Scientist: A phenylalanine sits in a loop at one end of this site, ahead of a helical stretch bearing both oily and acidic side chains. The target is an addiction module antidote protein from Xanthomonadaceae, and the binder is a 93-residue minibinder.

The target sequence is MANLQTFDISAHLQDLETVAAYLDACLEEGGQELFLAGLGHVMKSHGMSDIVARAGLGSRSSAYRAFSSSGNPELASVGSVLDSLDLRLSVVPKEHSEVA

The starting binder is SIIEEAIEEVEEEAEKRVEKLLARYGLRATPSMVLVIAIIATYLALVDYIERNGGDPELPRNLDEIVTIILHRLAPREIKKLERKAREEAAAQ

Computed backbone of the complex, before any changes:
């Protein structure tokens, strides 16, 4: 991974505004699957063991499975992870295209 | 590779997605936001391209695997582009 030493996605996922923008883009454009994969990347960048402990998730192995594109975590678990990252879910109206 | 060719094929669509996603941030958009949004925009354009072409049985269907492939492919290319631009700017000064 020598070429990735000068590029590190996790260095870009430490800032809360960047994390929020990343997760919003994942969810808005790619739905649950991309959102869970993206959240998993954010969790890894902040330290998976630390997030698991702060969010009360049980184990690292189950967290890795739940927060992947094929995962199906409970909403409470998603909320706990976001809380540990100093984020929260918000519900907003969808933007309507003029014709649909 | 097939993925690299597909990424080149969807570059214009990826740029449109980046512009759309960044519009809400305006001047608040940082280089880090641009980069992570570009990764997502490229991924979505690639998925769209693959679906329009009947799927790709060689690509992992798991989105986590596809995102991982894109991150590995895009990061080296983006790094090389940034290095080239930095060298050209240094030479001009």
């Amino acid at each position: 991974m020598a070429n990735l030493q000068t590029f590190d996605i996790s260095a870009h996922l430490q800032d809360l505004e960047t994390v929020a923008a990343y997760l919003d883009a994942c969810l808005e454009e790619g739905g649950q699957e991309l959102f869970l994969a993206g959240l998993g990347h954010v969790m890894k960048s902040h330290g998976m063991s630390d997030i698991v402990a702060r969010a009360g998730l049980g184990s690292r192995s189950s967290a890795y499975r739940a927060f992947s594109s094929s995962g199906n975590p409970e909403l409470a678990s998603v909320g706990s992870v976001l809380d540990s990252l100093d984020l929260r879910l918000s519900v907003v109206p969808k933007e309507h295209s003029e014709v649909a | 590779s097939i993925i690299e060719e597909a990424i080149e094929e969807v570059e214009e669509e990826a740029e449109k997605r980046v512009e759309k996603l960044l519009a809400r941030y305006g001047l608040r958009a940082t280089p880090s936001m641009v980069l992570v949004i570009a990764i997502i925009a490229t991924y979505l354009a690639l998925v769209d391209y693959i679906e329009r072409n009947g799927g790709d049985p060689e690509l992992p269907r798991n989105l986590d695997e596809i995102v991982t492939i894109i991150l590995h492919r895009l990061a080296p290319r983006e790094i090389k582009k940034l290095e080239r631009k930095a060298r050209e700017e240094a030479a001009a000064q």

Colleague: Both the complexes and the outcomes drawn from them are computed, not measured.

Scientist: Does the I39Y mutant retain less affinity than the starting binder?

Colleague: No, it is predicted to hold far more. On binder helix 2, Ile39 touches only the target's Ile9, while tyrosine also reaches Phe7, that loop phenylalanine. The binder shifts, bringing its Val36 against target Ile9 and its Asp64 and Thr68 against target Thr6. The broad ring probably seats the loop better. This becomes the parent sequence, the basis for further swaps and comparisons.

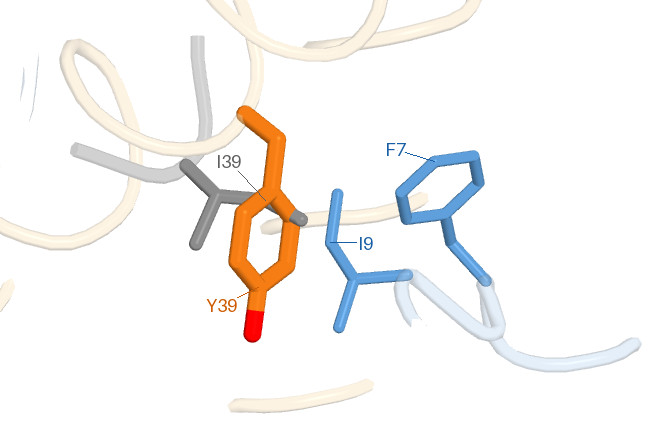
I39Y beside target Phe7 and Ile9, with the old side chain gray, the new one orange and target residues blue. Each close-up shows one of several predicted models, with close polar atoms joined by dashes; only those that persist from model to model count as bonds in the text.

Scientist: Would it bind better or worse after I37H?

Colleague: Neither, it is expected to be similar. Ile37 on helix 2 only grazes target Ala21 and Ala25. Histidine rests against Ala21, but binder helix 1 loses contacts, including Arg17's salt bridge to target Glu29. Gains and losses may cancel, and isoleucine stays.

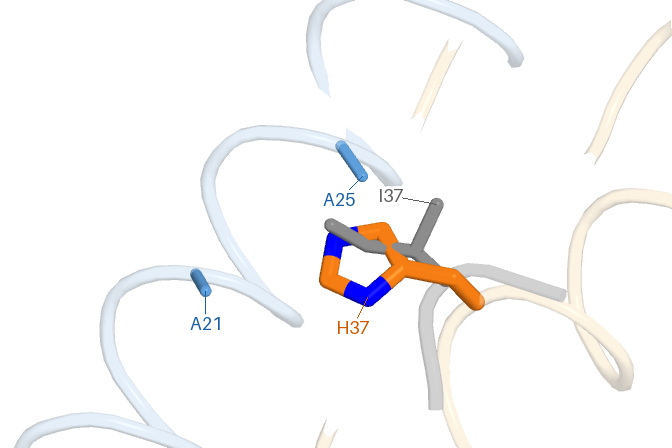
I37H with target Ala21 and Ala25.

Scientist: Is I40V better, worse or the same as the parent sequence?

Colleague: Better, by prediction. Ile40 on helix 2 lies against target Tyr22, Ala25, Cys26 and Leu34. Valine keeps the first three and trades Leu34 for Glu29, while binder His72 meets target Leu4. Being one carbon smaller may suit a tight space. Val40 joins the parent sequence.

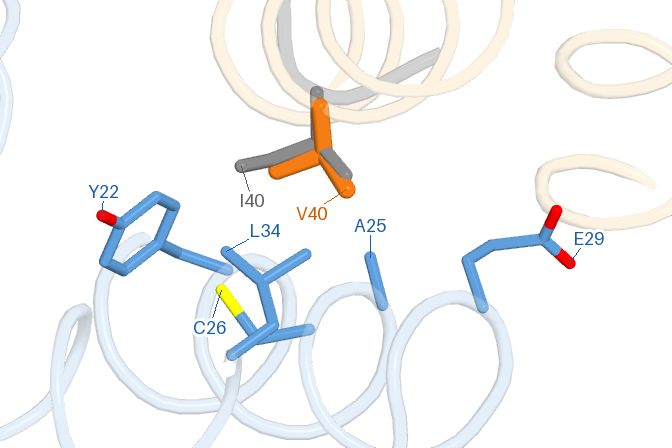
I40V among target Tyr22, Ala25, Cys26, Glu29 and Leu34.

Scientist: Sort S32D into a bin: stronger binder, weaker binder or no change.

Colleague: No predicted change. Serine and aspartate both touch target Thr18 from helix 2, so this spot seems to tolerate a small charged group. The swap is not kept.

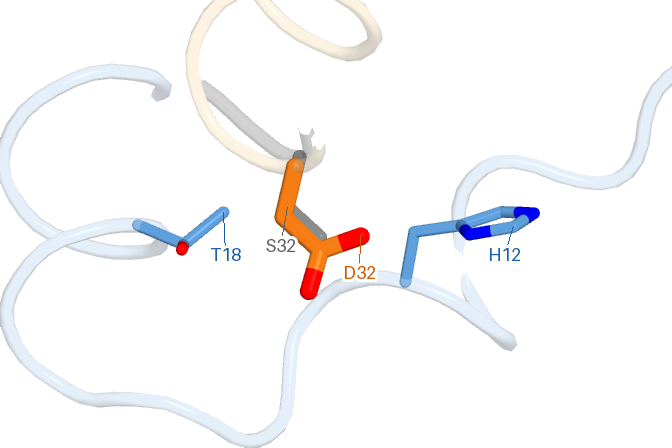
S32D near target His12 and Thr18.

Scientist: Is I37E favourable or unfavourable for binding?

Colleague: Unfavourable in the model. Glutamate presses on target Ala21, which the binder's isoleucine only brushes. Histidine makes that contact without penalty, so the likely trouble is negative charge beside an already acidic target helix. Ile37 stays.

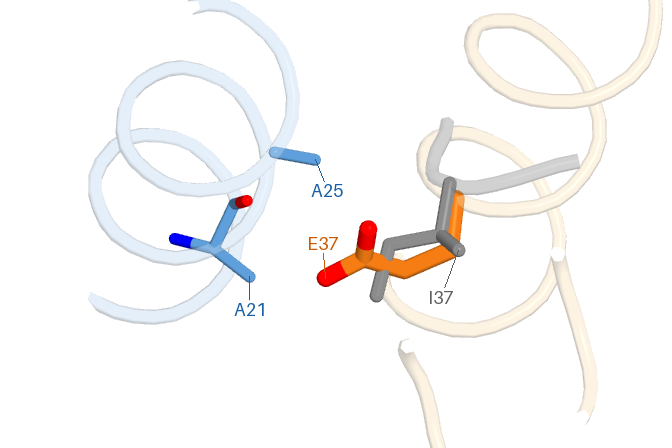
I37E with target Ala21 and Ala25.

Scientist: Does the L35R mutant retain less affinity than the parent sequence?

Colleague: Yes, its predicted affinity is far lower. Leu35 on helix 2 nestles against target Phe7 and His12, whereas arginine finds no lasting partner. The binder moves, and its Thr68 loses target Leu4, Thr6 and a hydrogen bond to the Phe7 backbone. Leucine, which stays, appears to supply a nonpolar surface that helps hold the loop.

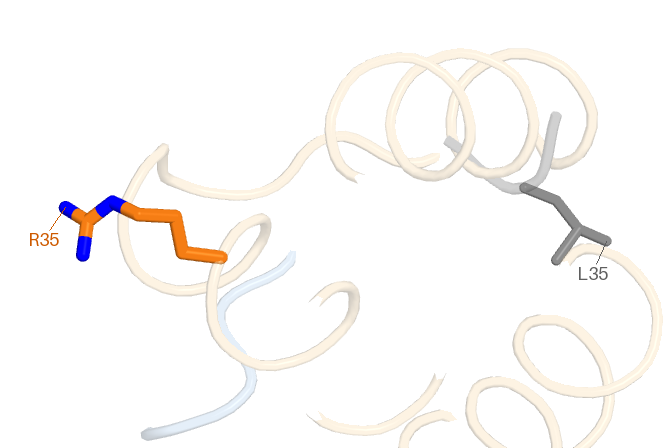
L35R with the old binder laid onto the new pose and no target residue close enough to draw.

Scientist: Would binding be better or worse after L21F?

Colleague: Worse, the prediction says. Leu21 on binder helix 1 touches target Ala25, Glu28 and Glu29. Phenylalanine keeps these and adds Asp24, so lost contacts don't explain it. Perhaps a bulky ring suits this acidic surface poorly. Leucine is retained.

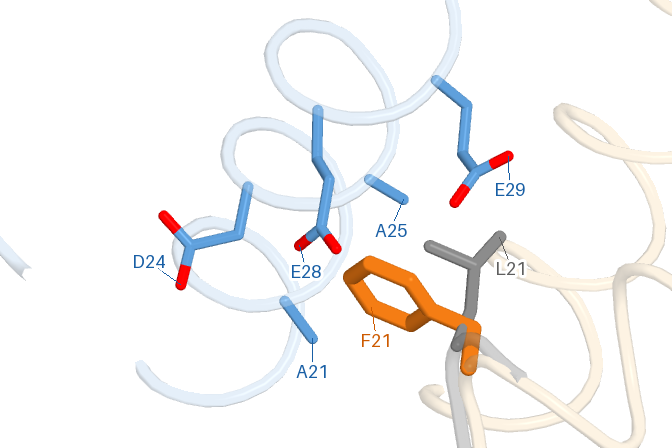
L21F facing target Ala21, Asp24, Ala25, Glu28 and Glu29.

Scientist: Is the T68V mutant better, worse or the same?

Colleague: About the same, as computed. Thr68 on helix 3 touches target Leu4 and Thr6 and hydrogen-bonds to the Phe7 backbone. Valine has no hydroxyl for that bond but lies along Gln5, Thr6 and Phe7, which may compensate. The parent sequence stands.

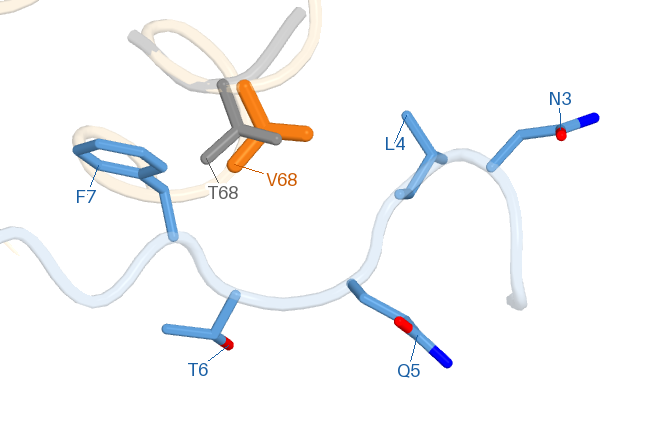
T68V along the target stretch from Asn3 to Phe7.

Scientist: Which bin takes M33R: stronger, weaker or no change?

Colleague: Weaker, by a large predicted margin. Met33 on helix 2 spans target Glu17, Thr18 and Ala21. Arginine forms a salt bridge with Glu17 and keeps Ala21, but gives up Thr18. The binder also shifts, parting its Leu21, Ser32 and Thr68 from target Glu28, Thr18 and Thr6 respectively. The charge pair apparently cannot repay the disturbed packing, so methionine stays.

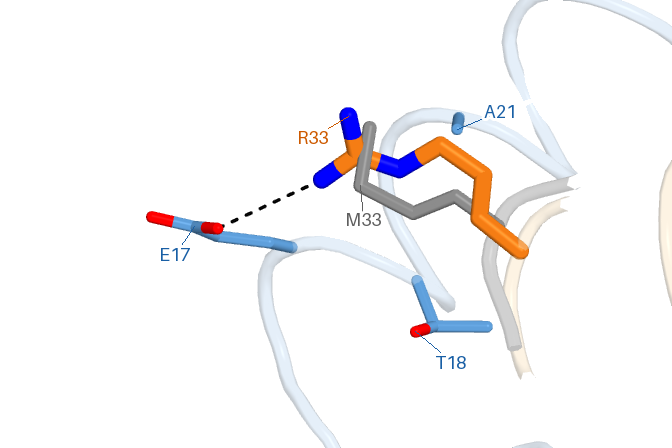
M33R with target Glu17, Thr18 and Ala21.

Scientist: State whether Y39L is favourable or unfavourable.

Colleague: It is predicted to be strongly unfavourable. The binder's Tyr39 spans target Phe7 and Ile9, but leucine reaches only Phe7. Despite some gains elsewhere, binder Val36 loses target Ile9, and binder Thr68 loses target Leu4 and Thr6. Isoleucine and leucine each cover just half of the Phe7 and Ile9 pair, suggesting that the ring's reach matters. Tyrosine remains.

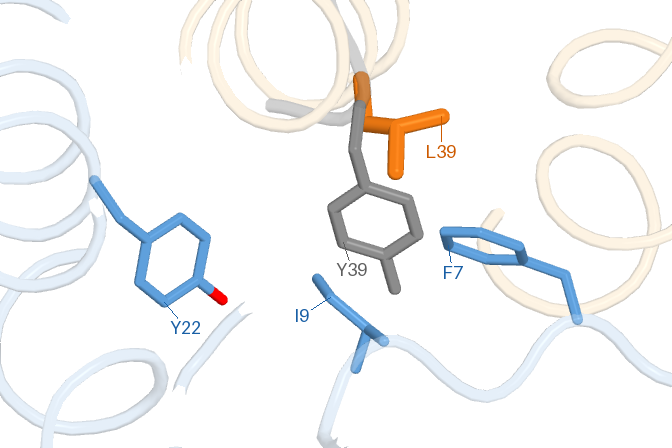
Y39L beside target Phe7, Ile9 and Tyr22.

Scientist: Does V40W leave less affinity than the parent sequence has?

Colleague: Yes, far less in the model. Like valine, tryptophan meets target Tyr22, Ala25 and Cys26, though it exchanges Glu29 for Leu34. Binder Leu21 loses target Glu28, and binder Thr68 loses target Thr6, as if the ring wedges the proteins apart. Valine, isoleucine and tryptophan fare progressively worse as size grows, and Val40 stays.

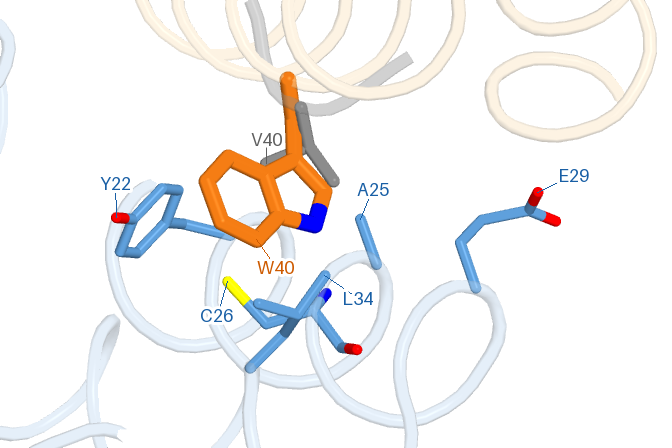
V40W among target Tyr22, Ala25, Cys26, Glu29 and Leu34.

Scientist: Would it bind better or worse with K20N?

Colleague: Neither, modelled binding is similar. Lys20 on helix 1 only skims target Glu28 and Glu29, and asparagine makes no persistent contact, so there is probably little to lose. The swap is not carried forward.

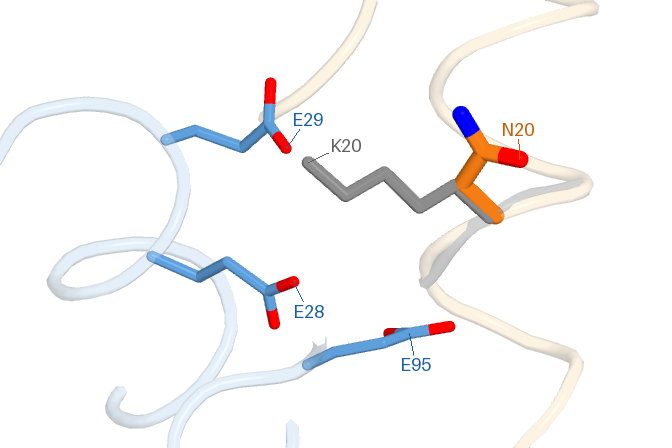
K20N with target Glu28, Glu29 and Glu95.

Scientist: How does I69Y compare: better, worse or the same?

Colleague: The prediction is much the same. Ile69 on helix 3 just reaches target Leu4, while tyrosine lies against both Met1 and Leu4. Chain ends are often mobile, so covering this one may be worth little. Isoleucine stays.

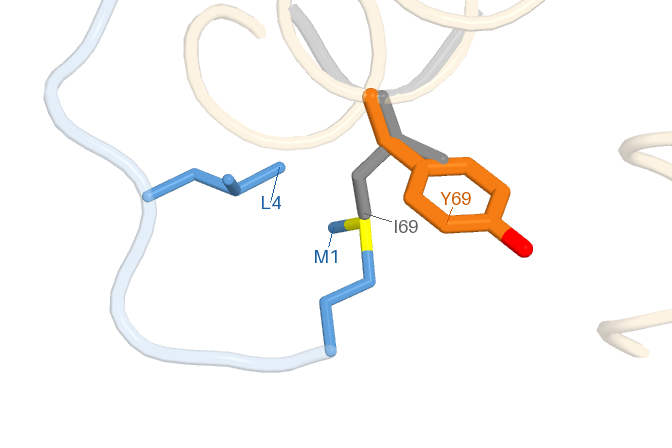
I69Y near target Met1 and Leu4.

Scientist: Sort L44Q: stronger binder, weaker binder or no change.

Colleague: A stronger binder, as predicted. Leu44 on helix 2 touches target Glu29 and Leu34. Glutamine keeps only Glu29, while binder Tyr43 takes up target Leu34 and binder Arg17 settles against target Glu29. A polar amide plausibly makes a better neighbour for that glutamate. Gln44 enters the parent sequence.

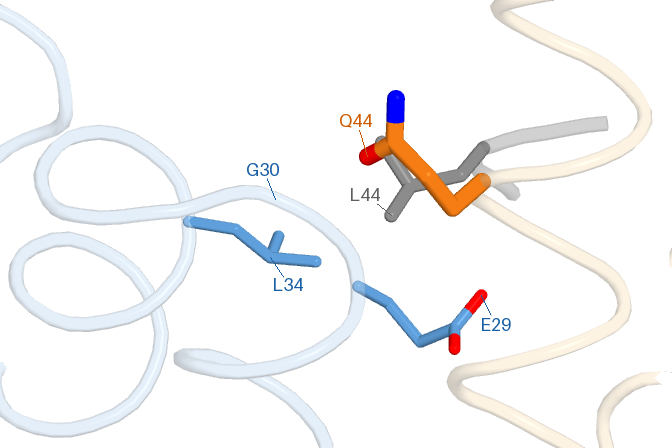
L44Q beside target Glu29, Gly30 and Leu34.

Scientist: Is R17H favourable or unfavourable?

Colleague: Neither; it looks neutral in the model. Arg17 on helix 1 forms a salt bridge with target Glu29. Histidine stays against that residue and hydrogen-bonds to it, which seems an adequate substitute. Arginine is kept.

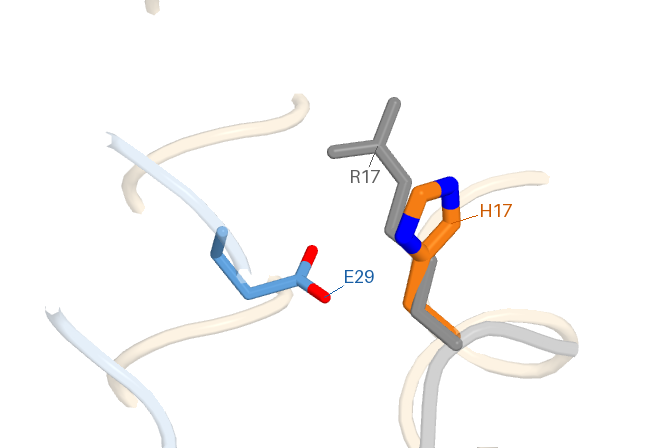
R17H with target Glu29.

Scientist: Does the T68N mutant retain less affinity?

Colleague: No, it is expected to retain about the same. Like the binder's threonine, asparagine touches target Thr6 and bonds to the Phe7 backbone. It adds a bond to the Gln5 backbone without evident benefit, perhaps because such bonds merely replace ones to water. Thr68 stays.

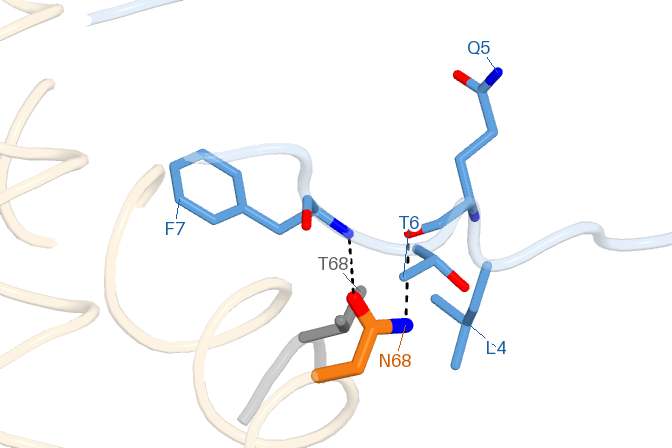
T68N along target Leu4, Gln5, Thr6 and Phe7.

Scientist: Would binding be better or worse after E65L?

Colleague: Neither, it is predicted to be similar. Glu65 on helix 3 has no stable target partner, and leucine reaches target Leu4. As with I69Y, extra contact near the chain end seems to add little. The parent sequence is unchanged.

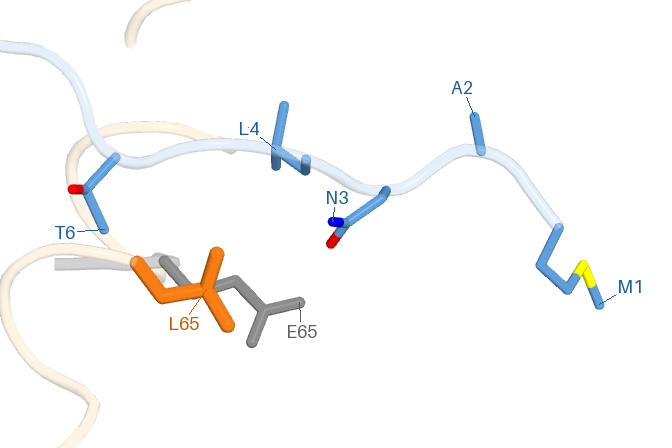
E65L near target Met1, Ala2, Asn3, Leu4 and Thr6.

Scientist: Which design is best overall?

Colleague: The one carrying I39Y, I40V and L44Q. It is predicted to bind far better than the start, and its interface is modelled with confidence.

Its sequence is SIIEEAIEEVEEEAEKRVEKLLARYGLRATPSMVLVIAYVATYQALVDYIERNGGDPELPRNLDEIVTIILHRLAPREIKKLERKAREEAAAQ

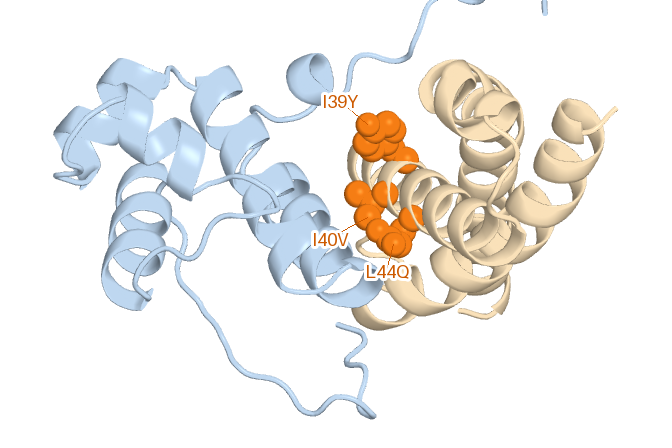
The whole final complex, with the target pale blue, the binder pale orange and the side chains changed by I39Y, I40V and L44Q as orange spheres.

Scientist: What does this target want from a binder?

Colleague: The predictions favour an interface carried by binder helix 2. They prefer aromatic tyrosine at 39 to span target Phe7 and Ile9, and nonpolar leucine at 35 against target Phe7 and His12. Position 40 does best with a small valine facing target Tyr22, Ala25 and Cys26, position 33 with uncharged methionine by target Ala21, and position 44 with polar glutamine beside target Glu29.

On the flanking helices, they favour leucine at binder position 21, accept arginine or histidine at 17, and allow threonine, valine or asparagine at 68. The swaps at 20, 32, 65 and 69 make little difference. They argue against arginine at 33 or 35, glutamate at 37, isoleucine or leucine at 39, and large rings at 21 or 40, even where such a swap brings a new contact or salt bridge.